# Nanobody substitutions against ribosomal protein uL29

The target is large ribosomal subunit protein uL29 from unclassified Acidobacteriota, possibly a single domain of it. All structures and binding outcomes here are predictions from computer models, not measurements.

Target sequence: MKADQLRELTEAELDVQLRDAETQIWKIRFQGATGQTDALPKLRSLRRNMARMRTILKEKESSKAHGG

Starting nanobody: QVQLQESGGGLVQPGGSLTLSCAASGYTSSITFMGWFRQAPGKENEGVAAIDVGGGEATYADSVKGRFTISRDNAKDTVYLRMNSLKPEDTAIYYCASHDFGGRFEPGKEYWGQGTQVTVSS

The predicted pose of the binder on its target:
């Protein structure tokens, strides 16, 4: 999902997306452990998206802490 | 903070069946995946089957597809591995593992059971 689309999400929606992304990473790692390596290249993009979502969440928390 | 307890291992003849269970306890609300790995003598640890806690989607190693079924009891934080048509090649220590969501700003964590022996021998 593009950064513009991620910034439109609420904190609750971002929490769901973050959890889903981490779940997908674990699934891909597990598939690799079974010898199925086709999805391993997706790990890098999933990790980048998670980092982006965490940055956006940090920005939203700072805005709320300042006075909402 | 998660403890995993396997049970159901044992000795069985080729063609036989066993059902393993793995009960999770402790801080289980963050679990995203539970699954099984196995380690046979002289071999590396390999993934066998796992289930997504949220959607119930299962993943299997090719070597066990059609013979093994993973399922989850939603109410009890317990997963089961029903193993049918067992072969000597399935002999291994079977380990339950879980993956826990770390939250917004912390990495996820993995927890492992102590293992249960499955022996398939004529």
């Amino acid at each position: 999902m593009k950064a513009d689309q991620l910034r439109e999400l609420t904190e609750a929606e971002l929490d769901v997306q973050l959890r889903d992304a981490e779940t997908q990473i674990w699934k891909i790692r597990f598939q690799g452990a079974t010898g199925q390596t086709d999805a391993l290249p997706k790990l890098r993009s999933l990790r980048r998206n998670m980092a982006r979502m965490r940055t956006i969440l940090k920005e939203k928390e700072s805005s709320k802490a300042h006075g909402g | 903070q998660v403890q995993l307890q396997e049970s159901g291992g044992g000795l069985v003849q080729p063609g036989g069946s066993l059902t393993l269970s793995c009960a999770a306890s402790g801080y289980t609300s963050s679990i995203t995946f539970m699954g099984w790995f196995r380690q046979a003598p002289g071999k590396e640890n390999e993934g066998v089957a796992a289930i997504d806690v949220g959607g119930g989607e299962a993943t299997y190693a090719d070597s066990v597809k059609g013979r093994f079924t993973i399922s989850r009891d939603n109410a009890k934080d317990t997963v089961y591995l029903r193993m049918n048509s067992l072969k000597p090649e399935d002999t291994a220590i079977y380990y339950c593992a879980s993956h826990d969501f770390g939250g917004r700003f912390e990495p996820g964590k993995e927890y492992w059971g102590q293992g249960t022996q499955v022996t398939v021998s004529s």

Numbering is sequential along each chain, without an antibody scheme. The nanobody lies against a mostly helical surface. Its CDR1, CDR2 and framework cover the stretch around target Trp26 and Phe30, while CDR3 meets target Glu22 and reaches toward Glu11, Asp15 and Glu61. Each variant is made from, and compared with, the best design so far, called the template. Substitutions are always in the nanobody.

## Ala50Tyr and Glu110Asp

Problem: What follows from enlarging a CDR2 residue and shortening a CDR3 acid?

Solution: The pair is predicted to improve binding and becomes the template. Tyr50 lies against target Trp26 and Phe30 as alanine did, plausibly covering them better, and Asp110 retains the salt bridge to target Arg29. Neither substitution is tested alone.

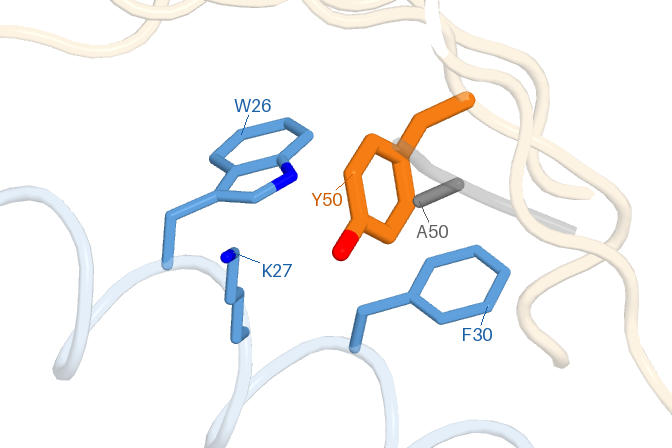
Ala50Tyr beside target Trp26, Lys27 and Phe30, with the old side chain gray, the new one orange and target residues blue. Dashes in these pictures mark polar contacts in a single prediction; the text follows the consensus of the predictions, so the two can differ.

## Phe33Met, Asp100Leu and Gly108Phe

Problem: How do methionine in CDR1 and two hydrophobic additions to CDR3 fare?

Solution: They are predicted to destabilize the complex. Met33 keeps its contacts and Leu100 stays peripheral. Phe108 reaches target Ile25 and Met50 but loses glycine's backbone hydrogen bond to target Glu22, a possible cause.

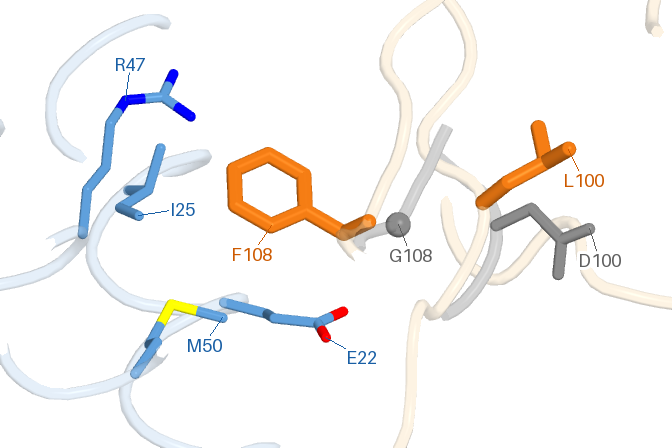
Gly108Phe and Asp100Leu with target Glu22, Ile25, Arg47 and Met50.

## Ala97Gly, Phe101Leu and Phe105Leu

Problem: What happens when these CDR3 side chains shrink?

Solution: Affinity is expected to fall. Gly97 gives up a faint contact with target Trp26, and Leu101 holds target Arg19 but loses Glu22. Leu105 only grazes the helix where phenylalanine rested on target Leu57, Lys58 and Glu61.

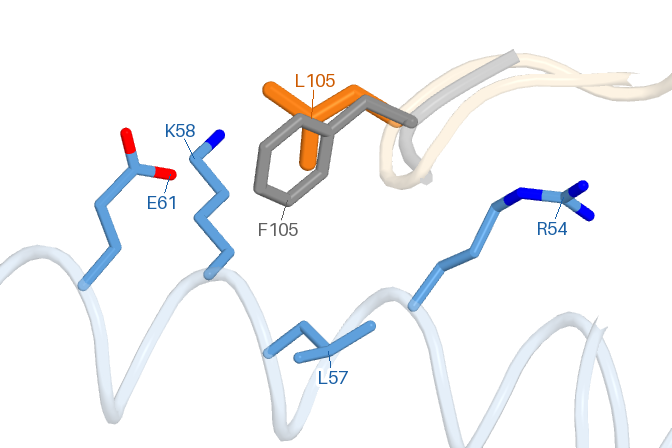
Phe105Leu with target Arg54, Leu57, Lys58 and Glu61.

## Tyr50His, Ser98Gln and Phe101Leu

Problem: How does histidine in CDR2 combine with these CDR3 substitutions?

Solution: The variant is far less likely to bind, by the model. His50 adds a hydrogen bond to target Trp26, Gln98 brushes that residue, and Leu101 keeps its partners. However, the framework loses hold of target Ala33 and Thr34, which may contribute.

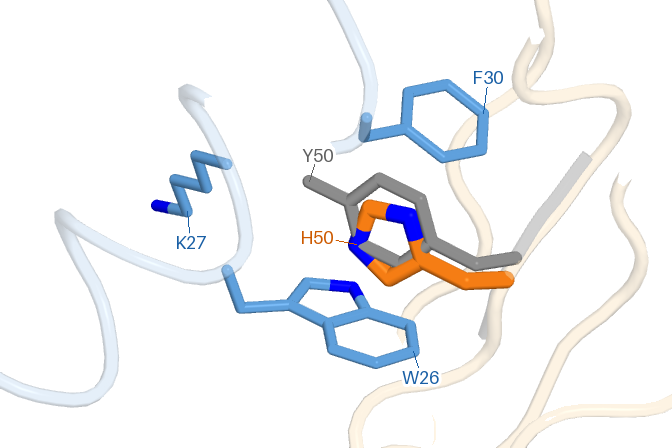
Tyr50His with target Trp26, Lys27 and Phe30.

## Arg104Tyr and Phe105Tyr

Problem: What do adjacent tyrosines do in CDR3?

Solution: They are predicted to impair binding. Tyr105 trades packing for a hydrogen bond to target Glu61. Uncharged Tyr104 forfeits arginine's salt bridges to target Glu11 and Asp15 and its backbone hydrogen bond to target Arg54, probably a costly loss.

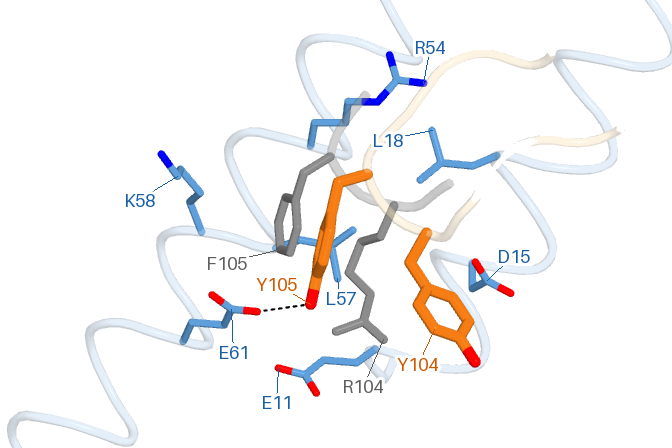
Arg104Tyr and Phe105Tyr with target Glu11, Asp15, Leu18, Arg54, Leu57, Lys58 and Glu61.

## Thr59Lys and Phe105Asp

Problem: How do new charges in CDR2 and CDR3 affect the complex?

Solution: Predicted binding is about unchanged, and the template stays. Lys59, like threonine, hardly reaches target Phe30. Asp105 abandons the packing against target Leu57, Lys58 and Glu61, suggesting that a ring here is dispensable.

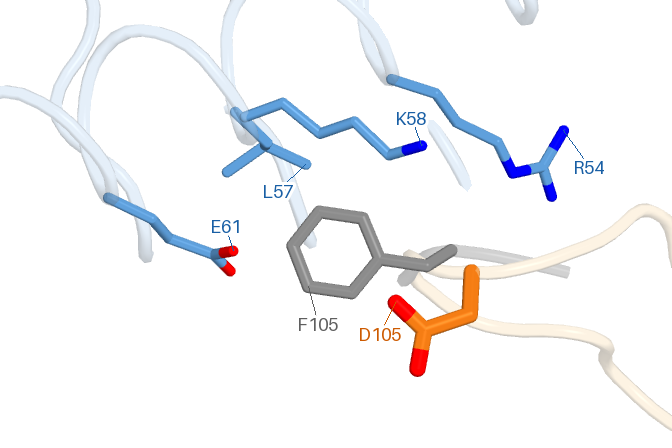
Phe105Asp with target Arg54, Leu57, Lys58 and Glu61.

## Thr59Ala and Arg104Tyr

Problem: How does tyrosine at 104 fare alongside a smaller CDR2 residue?

Solution: This pair is expected to reduce affinity. Ala59 remains marginal, while Tyr104 touches target Leu57 but again lacks the salt bridges. The repeat suggests that this acidic patch favors a positive charge.

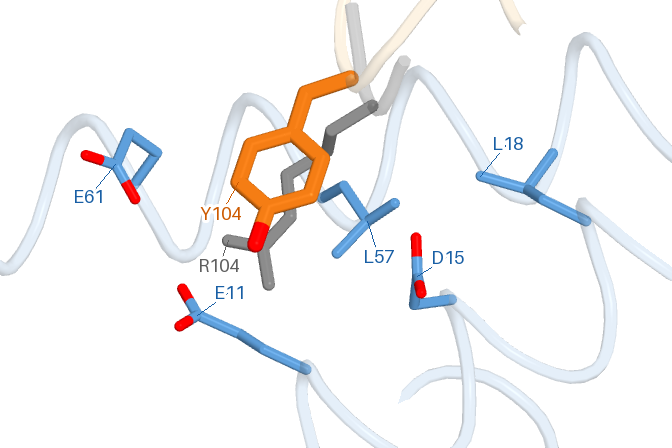
Arg104Tyr with target Glu11, Asp15, Leu18, Leu57 and Glu61.

## Phe101Arg and Gly108Arg

Problem: What comes of adding arginines to CDR3?

Solution: The model makes binding less likely. Arg108 replaces the backbone hydrogen bond to target Glu22 with a salt bridge, but sits near target Arg29 and Arg47. Arg101 lies against target Arg19, so repulsion may hurt at both positions.

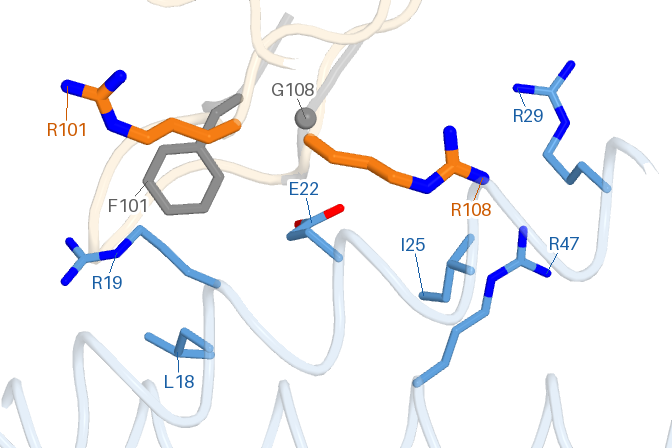
Gly108Arg and Phe101Arg with target Leu18, Arg19, Glu22, Ile25, Arg29 and Arg47.

## Thr32Ile, Tyr50Asp and Ala97Ile

Problem: What results from isoleucines in CDR1 and CDR3 with an acid in CDR2?

Solution: Expected affinity stays about level, so the template is kept. Asp50 hydrogen-bonds to target Trp26 instead of lying against it, and still touches Phe30. Ile97 now presses on target Trp26 and Ile32 on target Glu22, perhaps compensating for the missing ring.

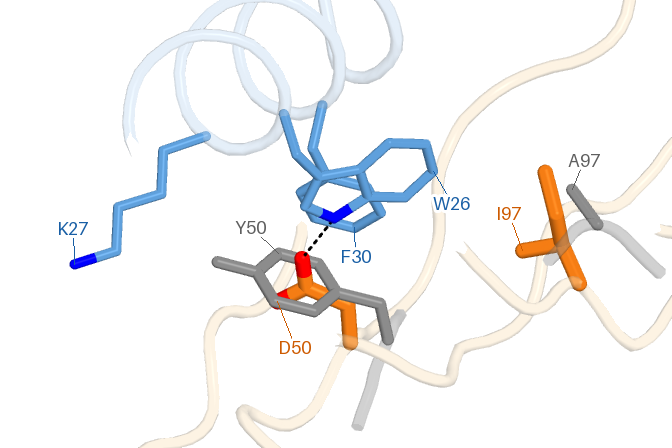
Tyr50Asp and Ala97Ile with target Trp26, Lys27 and Phe30.

## Tyr50Phe and Asp110Trp

Problem: What if CDR2 loses a hydroxyl and CDR3 gains a bulky ring?

Solution: Binding is predicted to be greatly impaired. The model cannot place the nanobody reliably, so contacts offer no explanation. Tryptophan cannot form aspartate's salt bridge to target Arg29, but its share of the blame is unknown.

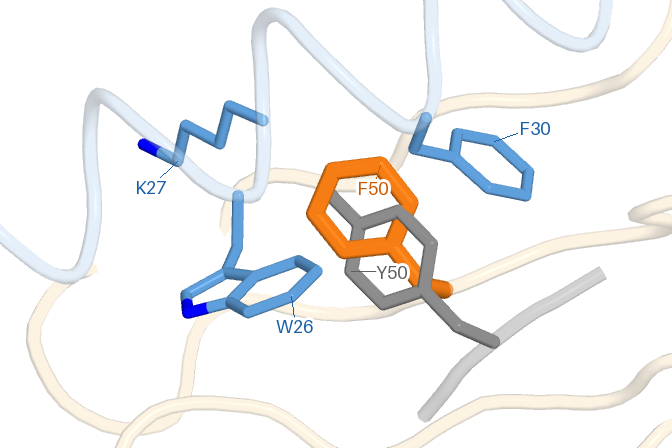
Tyr50Phe with target Trp26, Lys27 and Phe30.

## Phe33Ile, Arg104Asn and Asp110Tyr

Problem: How does isoleucine in CDR1 fare with two CDR3 charges removed?

Solution: The combination is predicted to destabilize the complex. Ile33 keeps target Trp26 but loses Thr23. Asn104 retains only target Leu57, and Tyr110 rests on target Trp26 and Arg29. The salt bridges from both CDR3 positions vanish, a likely cost.

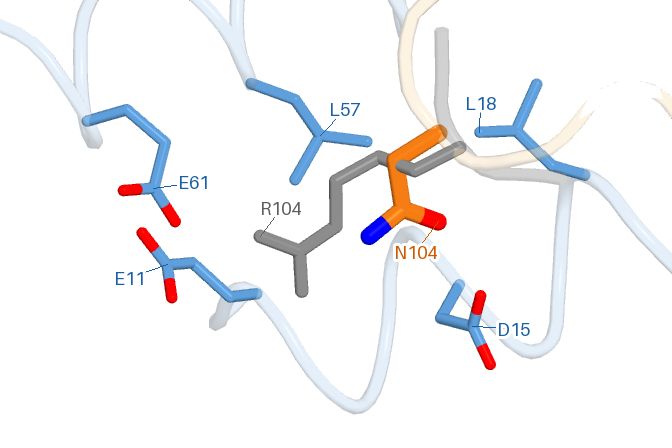
Arg104Asn with target Glu11, Asp15, Leu18, Leu57 and Glu61.

## Phe33Ile, Thr59Tyr and Phe105His

Problem: What follows from one substitution in each CDR?

Solution: Together they are expected to enhance affinity, giving a new template. Ile33 touches target Lys27 as well as Thr23 and Trp26. Tyr59 reaches target Phe30 and Gln31, plausibly filling space that threonine left open. His105 keeps target Lys58 and hydrogen-bonds to Glu61, while nanobody Tyr50 gains a hydrogen bond to target Gln31.

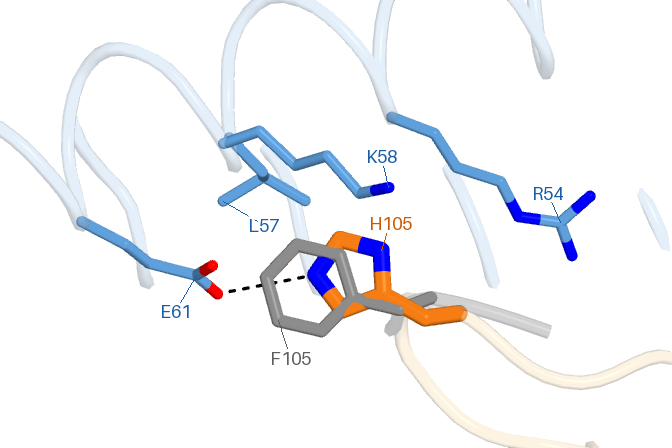
Phe105His with target Arg54, Leu57, Lys58 and Glu61.

## Phe101Ile, Gly108Leu and Asp110Glu

Problem: How does CDR3 respond to branched side chains and a longer acid?

Solution: Predicted affinity drops sharply. Glu110 forms a salt bridge with target Arg29, but Ile101 loses target Leu18 and Glu22, and Leu108 loses the backbone hydrogen bond to Glu22. Nanobody Arg104 and His105 also shed contacts, suggesting a disturbed loop.

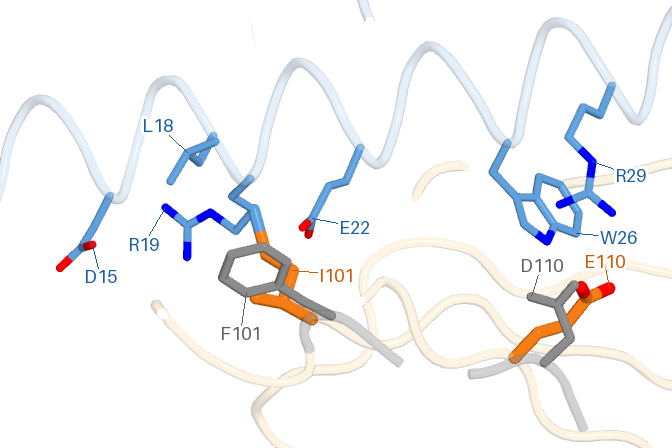
Phe101Ile and Asp110Glu with target Asp15, Leu18, Arg19, Glu22, Trp26 and Arg29.

## Ile33Asp and Gly102His

Problem: What do an acid in CDR1 and histidine in CDR3 do?

Solution: They are predicted to impair binding. Asp33 keeps target Trp26 but loses Thr23 and Lys27, and His102 lacks glycine's backbone hydrogen bond to target Glu22. Either loss could matter.

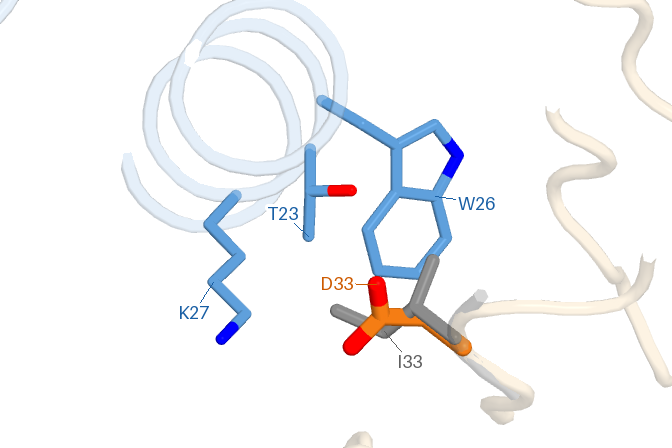
Ile33Asp with target Thr23, Trp26 and Lys27.

## Gly54Ala and Asp100Ser

Problem: What is the effect of small substitutions in CDR2 and CDR3?

Solution: They are predicted to stabilize the complex and are carried forward. Contacts explain little: position 54 stays clear of the target, position 100 still only skims target Glu22, and nanobody Thr32 gains target Thr23. Removing a negative charge near Glu22 might help.

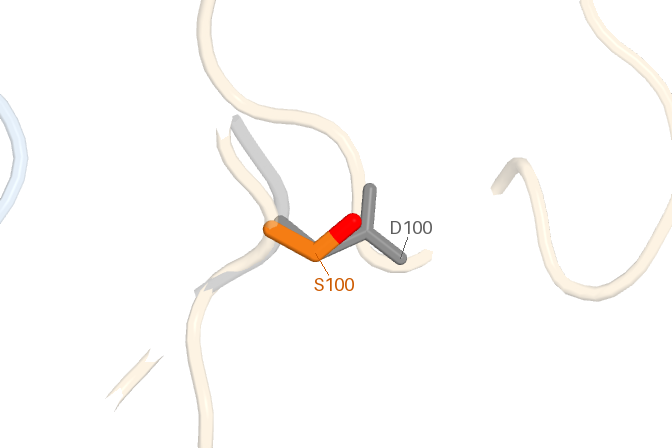
Asp100Ser, with no target residue close enough to be drawn.

## Tyr59Thr, Ser100Ala and His105Gly

Problem: What happens when these CDR2 and CDR3 side chains are trimmed?

Solution: The variant is less likely to bind, by the model. Ala100 stays peripheral. Thr59 loses tyrosine's contacts with target Phe30 and Gln31 and its hydrogen bond to Thr34, while Gly105 lets go of target Lys58 and Glu61.

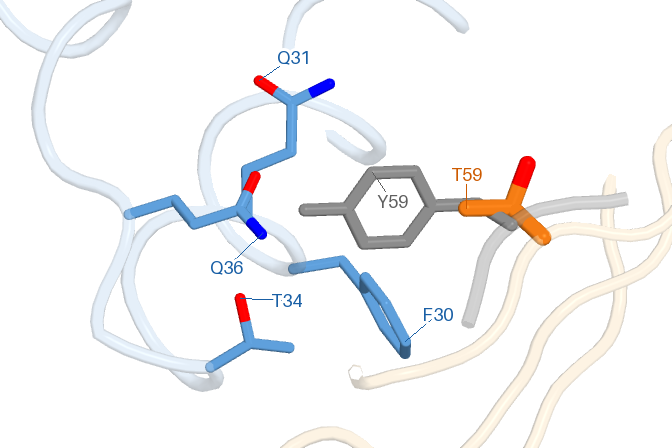
Tyr59Thr with target Phe30, Gln31, Thr34 and Gln36.

## The best design

The best design carries Phe33Ile, Ala50Tyr, Gly54Ala, Thr59Tyr, Asp100Ser, Phe105His and Glu110Asp. It is predicted to bind far better than the start, with moderate confidence in its interface.

Final sequence: QVQLQESGGGLVQPGGSLTLSCAASGYTSSITIMGWFRQAPGKENEGVAYIDVAGGEAYYADSVKGRFTISRDNAKDTVYLRMNSLKPEDTAIYYCASHSFGGRHEPGKDYWGQGTQVTVSS

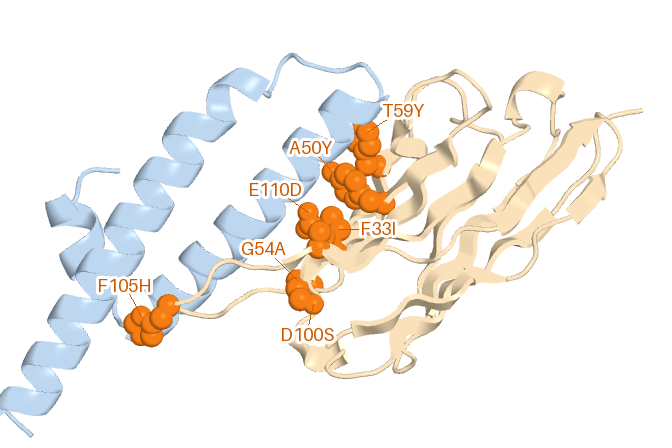
The whole final complex, with the target pale blue, the nanobody pale orange and side chains that differ from the start as orange spheres.

## What this target wants

Because substitutions come in groups, single-position preferences are inferences. The predictions favor covering target Trp26, Lys27, Phe30 and Gln31 with nanobody Ile33, Phe37, Tyr50 and Tyr59, whose tyrosines both pack and form hydrogen bonds.

In CDR3, they favor Arg104 against target Glu11, Asp15 and Glu61, Phe101 across target Leu18, Arg19 and Glu22, and Asp110 near target Arg29. Target Glu22 takes hydrogen bonds from nanobody His99 and the backbones of Gly102 and Gly108. Position 105 is more tolerant, with histidine suiting target Glu61, and the best design has a small, neutral serine at 100.

The predictions argue against replacing Phe101 or Arg104, putting bulky side chains at 102 or 108, placing an aromatic ring at 110, or bringing positive charge near the target's arginines.